Engineer: How does a nanobody grip a largely helical surface where nonpolar side chains lie among acidic ones? The target is a DUF3253 domain-containing protein from Mycosphaerellales.

Target sequence: MPEDGSDGEHAILKRHLTDFLRKREPPKTFCPSEVARACSAAELTELGFASWRDAMPAIRDIAWQMRESGDLEILQKGNSVGGVGPDEVTGPIRIRRTAG

Starting nanobody: DVQLVESGGGLVQPGGSLRLSCAASGFTSSIYSMGWFRQAPGKEREFIGAIRVRGGTTYYAVSEKGRFTISRDNSKNTLYLQMNSLRPEDTAVYYCAASLSSIFFGIKPRRYNYWGQGTLVTVSS

Co-folded model of the target and the binder:
Amino acid sequence: MPEDGSDGEHAILKRHLTDFLRKREPPKTFCPSEVARACSAAELTELGFASWRDAMPAIRDIAWQMRESGDLEILQKGNSVGGVGPDEVTGPIRIRRTAG
Amino acid sequence: DVQLVESGGGLVQPGGSLRLSCAASGFTSSIYSMGWFRQAPGKEREFIGAIRVRGGTTYYAVSEKGRFTISRDNSKNTLYLQMNSLRPEDTAVYYCAASLSSIFFGIKPRRYNYWGQGTLVTVSS
Repeated sequence: MPEDGSDGEHAILKRHLTDFLRKREPPKTFCPSEVARACSAAELTELGFASWRDAMPAIRDIAWQMRESGDLEILQKGNSVGGVGPDEVTGPIRIRRTAG
Repeated sequence: DVQLVESGGGLVQPGGSLRLSCAASGFTSSIYSMGWFRQAPGKEREFIGAIRVRGGTTYYAVSEKGRFTISRDNSKNTLYLQMNSLRPEDTAVYYCAASLSSIFFGIKPRRYNYWGQGTLVTVSS
């Protein structure tokens, strides 16, 4: 079984991200830190993280993966980041569910 | 189909420096991140830090206190660990690891698909 997209740690973070996508209706946005802060202490322990901040790289990467599948947009200062990857974007980002 | 070979370990006096290398070969285009771990006798592997292959972003364990620096030479597919101000408690086998995952969970050893055989660092008078 692949470690990358089917394990419990990925599922924990993706569930929280998906919950925010559901409850923040466009044009509302949220940031990765809101998703990270939604993790419980028990979830952080299961993930092997000392604090919610440790989850930020994984959440950002999951968001980019979901962007590539069309499930969400990533924005900076209200503008879509375009066709760039996560390593080409620095600074705070906002996430928004794609308009259906 | 990825091989990792560490080198540069050895005996060093407290306060000294050592630079470890990890040469990656094989099908290296699939690697998203590389990392360093260490394991002292009787302990679990401890995350030191990692680097994304693309973009070069580094992540360090909080406990490193700025003594260690991770870098990578893309042209040689070689990962480096520069260790300064070494202490006896840094004595361990140091492992290089590579991950095929685009999602960085990189502090957990099980997230790494390929491992080197390790290089021993002994810090002692």

Analyst: It has to cover the nonpolar patches without stranding charges away from water or a partner. Initially, CDR3 residues I103, F104, F105 and I107 supply packing, while binder R52, K108, R110 and R111 form salt bridges. Numbering is sequential along each chain. All structures and outcomes here are computed, with no assay behind them.

Engineer: The first trial makes F to M at position 105 and R to Y at position 111, in CDR3. Is affinity left intact?

Analyst: Predicted affinity actually rises greatly, making this the incumbent, the design that subsequent mutations build on. F105 touches target E9, L13 and A58, whereas M105 reaches H10, L13 and F49. Position 111 trades salt bridges with target D7 and E9 for packing against E9 and a hydrogen bond to the L47 backbone. Better fit may outweigh the lost charge pairs, but neither mutation is isolated.

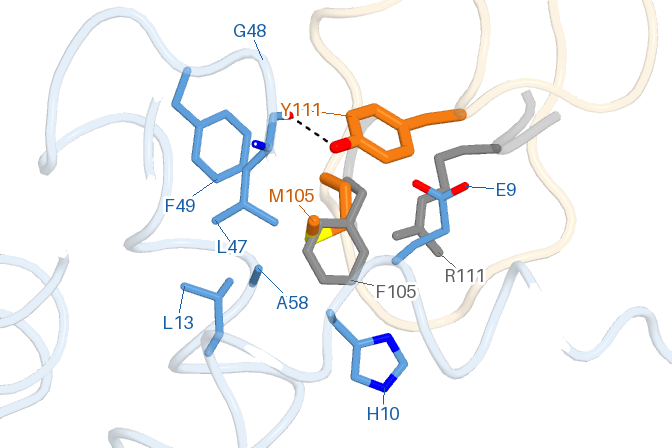
Mutations at 105 (F to M) and 111 (R to Y) near target E9, L13, L47 and F49, with old side chains gray, new ones orange and target residues blue. In every panel, a dashed line is a polar contact in that particular model; the text goes by what most predictions agree on, which may be fewer bonds.

Engineer: Good or bad for binding: I to T at position 103?

Analyst: Very bad, by prediction. I103 nestles among target H10, A58, D61, I62 and Q65, and with threonine no reliable complex emerges. A smaller, polar side chain probably fills that pocket poorly.

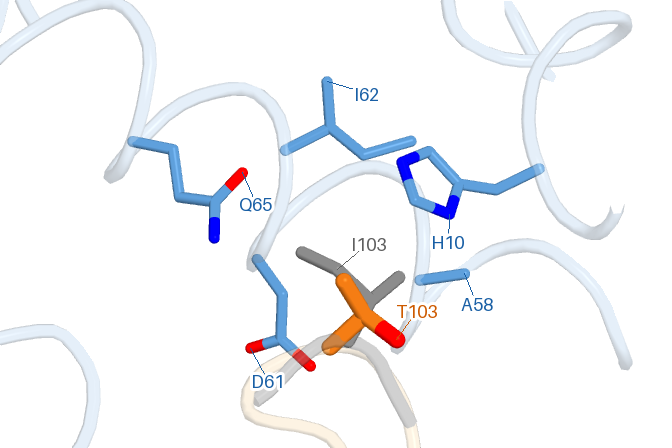
I to T at position 103, overlaid on the earlier pose beside target H10, A58 and I62.

Engineer: Do R to K at position 54, I to Y at position 107 and K to T at position 108 together strengthen or weaken binding?

Analyst: They are predicted to strengthen it, and all three join the incumbent. In CDR2, position 54 stays against target D87 but loses its salt bridge to E88. In CDR3, position 107 still meets target F49 and D54, and 108 still meets G48, while binder Y111 loses contacts. These changes don't explain the gain.

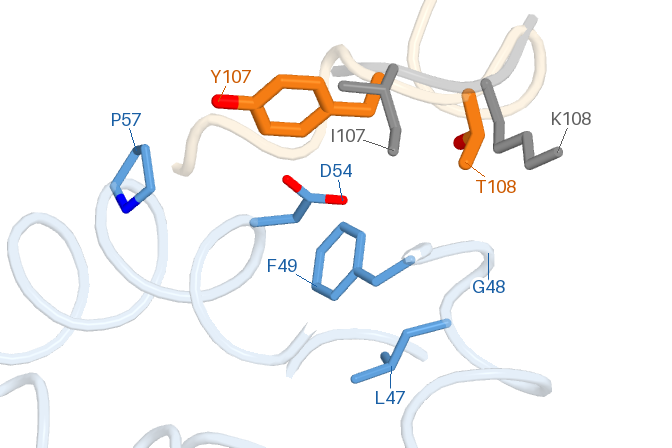
Mutations at 107 (I to Y) and 108 (K to T) near target G48, F49 and D54.

Engineer: With M to L at position 105, would you call the binder stronger or weaker?

Analyst: Weaker in the model, so methionine stays. In this incumbent it touches target E9, L13, F49 and A58, and leucine misses L13. The unbranched chain may reach farther.

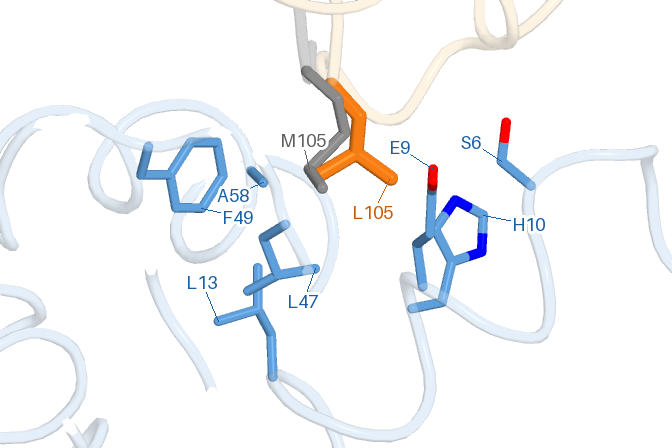
M to L at position 105 among target E9, L13, F49 and A58.

Engineer: Judge I to F at position 103: does binding drop?

Analyst: Yes, predicted binding drops sharply. Isoleucine's fit against target A58 and I62 gives way to an uncertain placement, suggesting that the ring is too bulky.

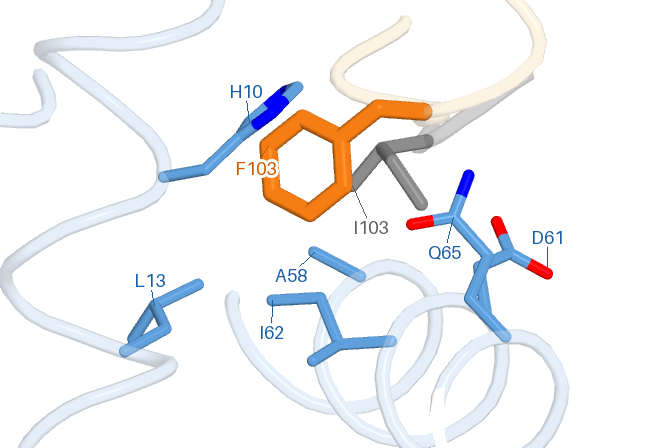
I to F at position 103, overlaid on the earlier pose beside target A58, I62 and Q65.

Engineer: Do S to N at position 101, I to N at position 103 and R to K at position 110 leave affinity intact?

Analyst: No, expected affinity falls steeply. In the incumbent, S101 grazes target H10, I103 fills its pocket, and R110 pairs with target E9 and hydrogen-bonds to the E46 backbone. The variant cannot be placed reliably. Polarity at 103 is a plausible cause, though all three CDR3 mutations could contribute.

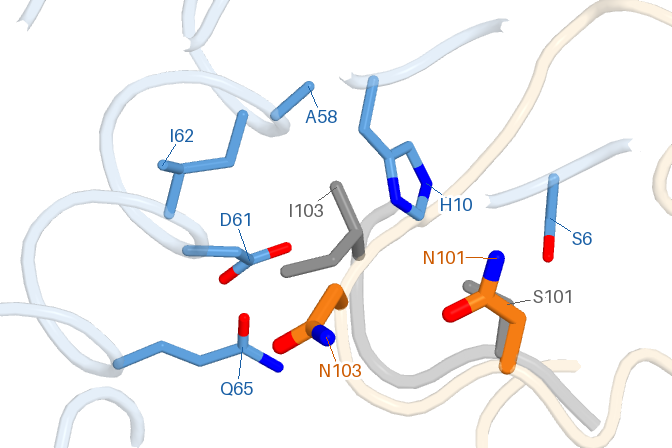
Mutations at 101 (S to N) and 103 (I to N), overlaid on the earlier pose near target H10 and I62.

Engineer: Good or bad for binding: F to I at position 104?

Analyst: Predicted to be very bad, leaving no dependable binding geometry. F104 rests on target P57 while its backbone hydrogen-bonds to D61. Aromatic faces stack well against proline, so being nonpolar may not suffice.

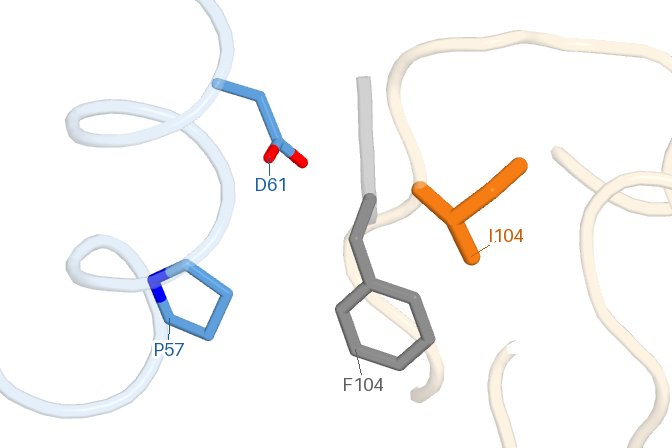
F to I at position 104, overlaid on the earlier pose beside target P57 and D61.

Engineer: Do Y to H at position 59 and F to S at position 104 strengthen or weaken binding?

Analyst: They are predicted to weaken it greatly. Binder Y59, in CDR2, and F104 both lean on target P57, whereas the variant's contacts are uncertain. Shrinking both side chains probably uncovers the proline.

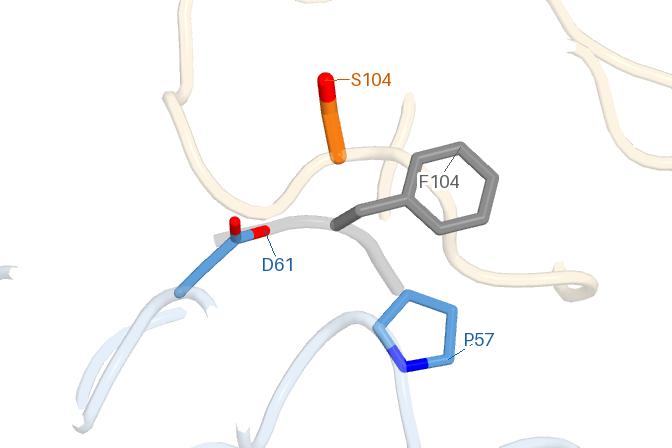
F to S at position 104, overlaid on the earlier pose beside target P57 and D61.

Engineer: If I to T at position 103 is repeated on the present incumbent, is the binder stronger or weaker?

Analyst: Much weaker again, by prediction. No credible arrangement replaces isoleucine's packing, so the mutations at 54, 107 and 108 apparently cannot compensate.

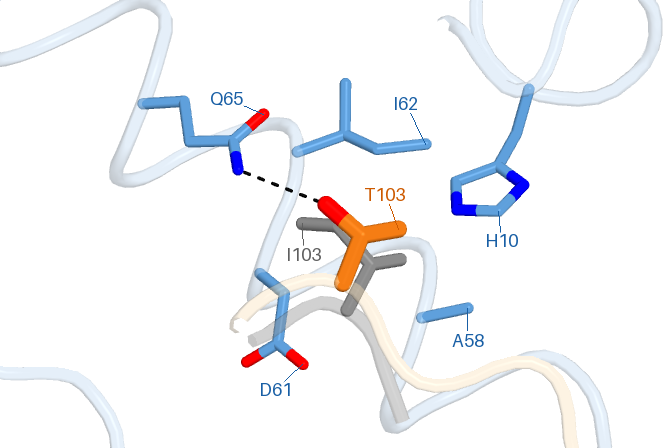
I to T at position 103 among target H10, A58, D61, I62 and Q65.

Engineer: Judge F to N at position 104: does binding drop?

Analyst: Yes, computed binding drops heavily, and the complex becomes uncertain. A small amide presumably cannot replace the ring over target P57.

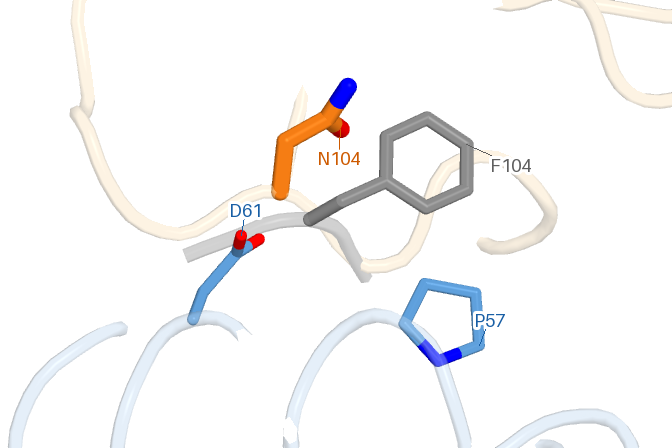
F to N at position 104, overlaid on the earlier pose beside target P57 and D61.

Engineer: Does Y to R at position 107 leave affinity intact?

Analyst: No, predicted affinity drops, so tyrosine stays. Arginine keeps touching target D54 and adds a salt bridge to it, but loses F49. That packing may be worth more than a charge pair competing with water.

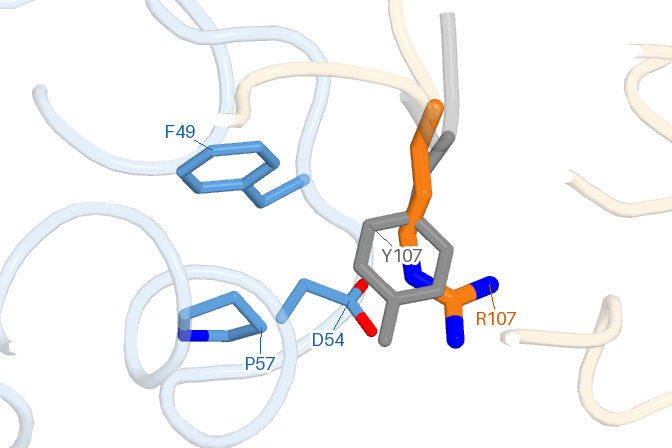
Y to R at position 107 near target F49, D54 and P57.

Engineer: Good or bad for binding: R to E at position 52 with I to V at position 103?

Analyst: Very bad in the model, with no trustworthy placement. Binder R52, in CDR2, pairs with target D61, which glutamate would likely repel, and valine offers less bulk for the pocket. This trial cannot separate the two.

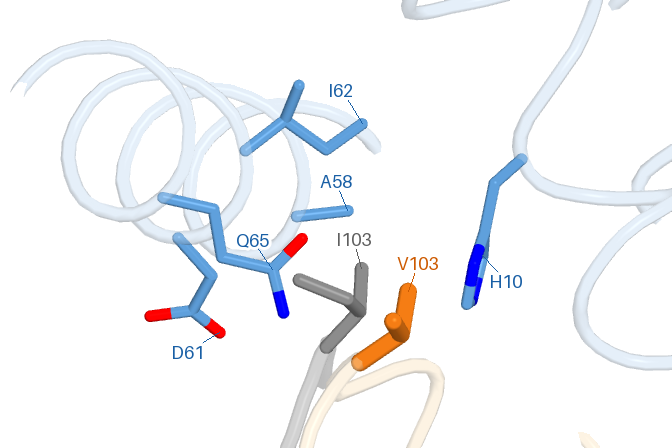
I to V at position 103, overlaid on the earlier pose beside target A58, D61 and I62.

Engineer: Do S to G at position 102, I to N at position 103 and M to L at position 105 strengthen or weaken binding?

Analyst: They are predicted to weaken it severely, leaving the interface undefined. Binder S102 hydrogen-bonds to target Q65, and glycine may loosen CDR3. The other mutations put an amide in isoleucine's pocket and repeat a leucine that fares worse alone.

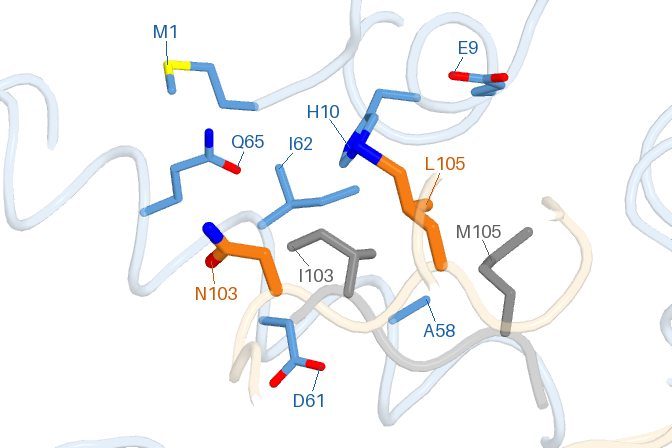
Mutations at 103 (I to N) and 105 (M to L) near target E9, H10 and A58.

Engineer: With K to H at position 54, would you call the binder stronger or weaker?

Analyst: Stronger, by prediction, and it becomes the incumbent. Lysine lies against target D87, which histidine only brushes. Elsewhere, binder F104 gains a backbone hydrogen bond with target A58, and binder Y111 regains target E9 and the L47 backbone. Binder M105 loses target A58, and binder R110 its salt bridge to E9. The benefit may be indirect.

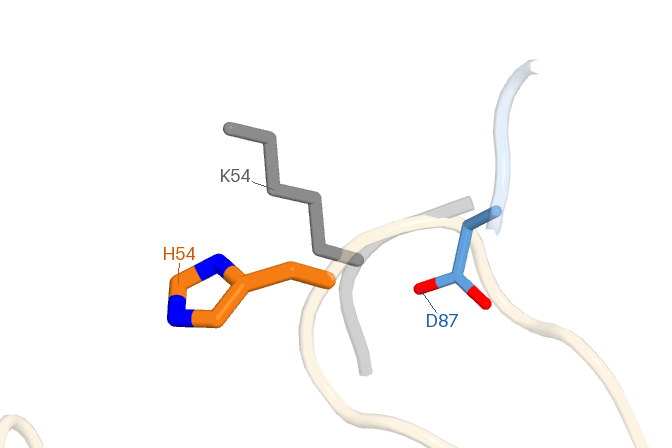
K to H at position 54 beside target D87.

Engineer: Judge G to A at position 55, in CDR2: does binding drop?

Analyst: Yes, modelled binding drops, so glycine stays. Alanine presses more fully on target D87, and binder R110 recovers its salt bridge, but binder Y111 loses target E9 and L47. The added methyl may shift how the nanobody sits.

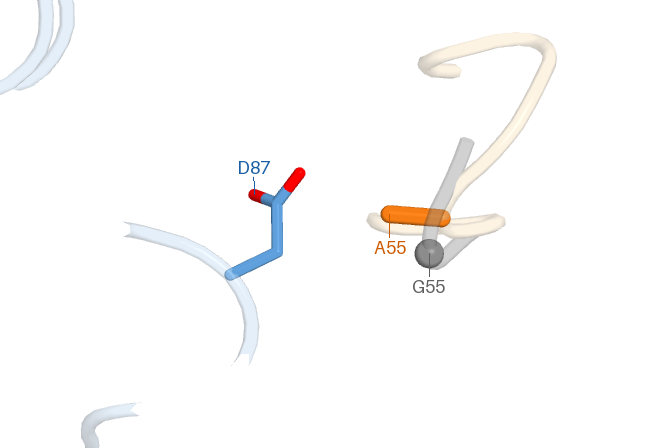
G to A at position 55 beside target D87.

Engineer: Do Y to L at position 59 and F to Y at position 104 leave affinity intact?

Analyst: No, predicted affinity plunges. Both original rings meet target P57, while the variant has no convincing placement. Losing one ring or adding a hydroxyl to the other could be responsible.

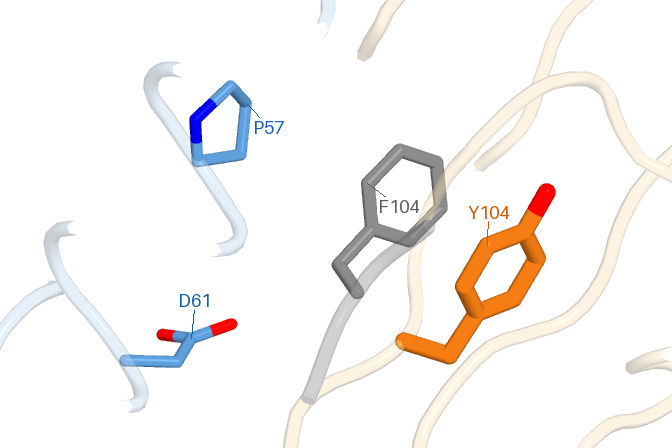
F to Y at position 104, overlaid on the earlier pose beside target P57 and D61.

Engineer: Good or bad for binding: R to N at position 52, G to N at position 55 and Y to F at position 59?

Analyst: Predicted to be very bad, with the new contacts unresolved. In the incumbent, R52 bridges target D61 and D87, G55 skims D87, and Y59 covers P57. Losing the positive charge plausibly hurts, though the other mutations may too.

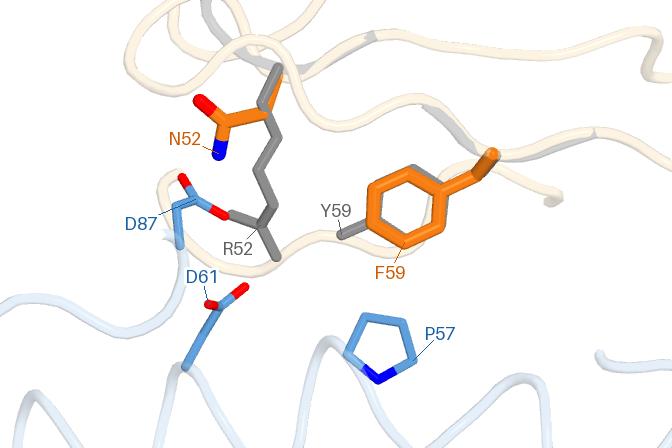
Mutations at 52 (R to N) and 59 (Y to F), overlaid on the earlier pose near target P57, D61 and D87.

Engineer: Which design ranks best overall?

Analyst: The incumbent carrying H54, M105, Y107, T108 and Y111. It is predicted to bind far better than the start, with a confidently modelled interface.

Final sequence: DVQLVESGGGLVQPGGSLRLSCAASGFTSSIYSMGWFRQAPGKEREFIGAIRVHGGTTYYAVSEKGRFTISRDNSKNTLYLQMNSLRPEDTAVYYCAASLSSIFMGYTPRYYNYWGQGTLVTVSS

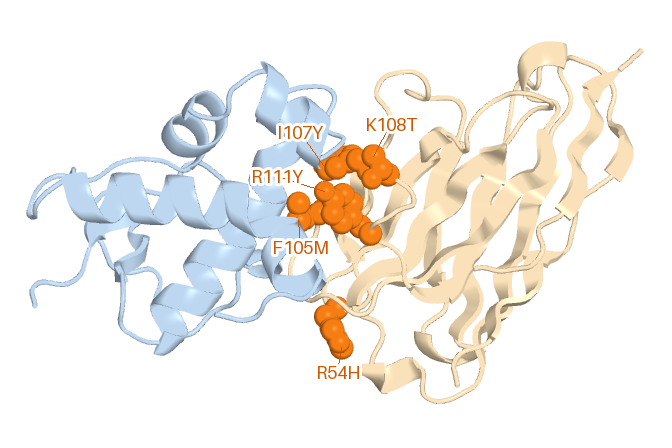
The final complex, with the target pale blue, the binder pale orange and side chains that differ from the start as orange spheres.

Engineer: What does this target want from a binder?

Analyst: The predictions favor a closely fitted, nonpolar CDR3: isoleucine at 103 between target H10, A58 and I62, phenylalanine at 104 over target P57, flexible methionine at 105, and tyrosine at 107 against target F49. Around that core, the best design has R52 pairing with target D61 and D87, Y59 on target P57, and Y111 bonding to the target's L47 backbone, though no trial isolates those three. Near target D87, histidine is preferred to lysine at 54, and glycine to alanine at 55.

The predictions argue against polar or bulky residues at 103, nonaromatic ones at 104, leucine at 105, and trading packing for a salt bridge at 107, even on this acidic surface.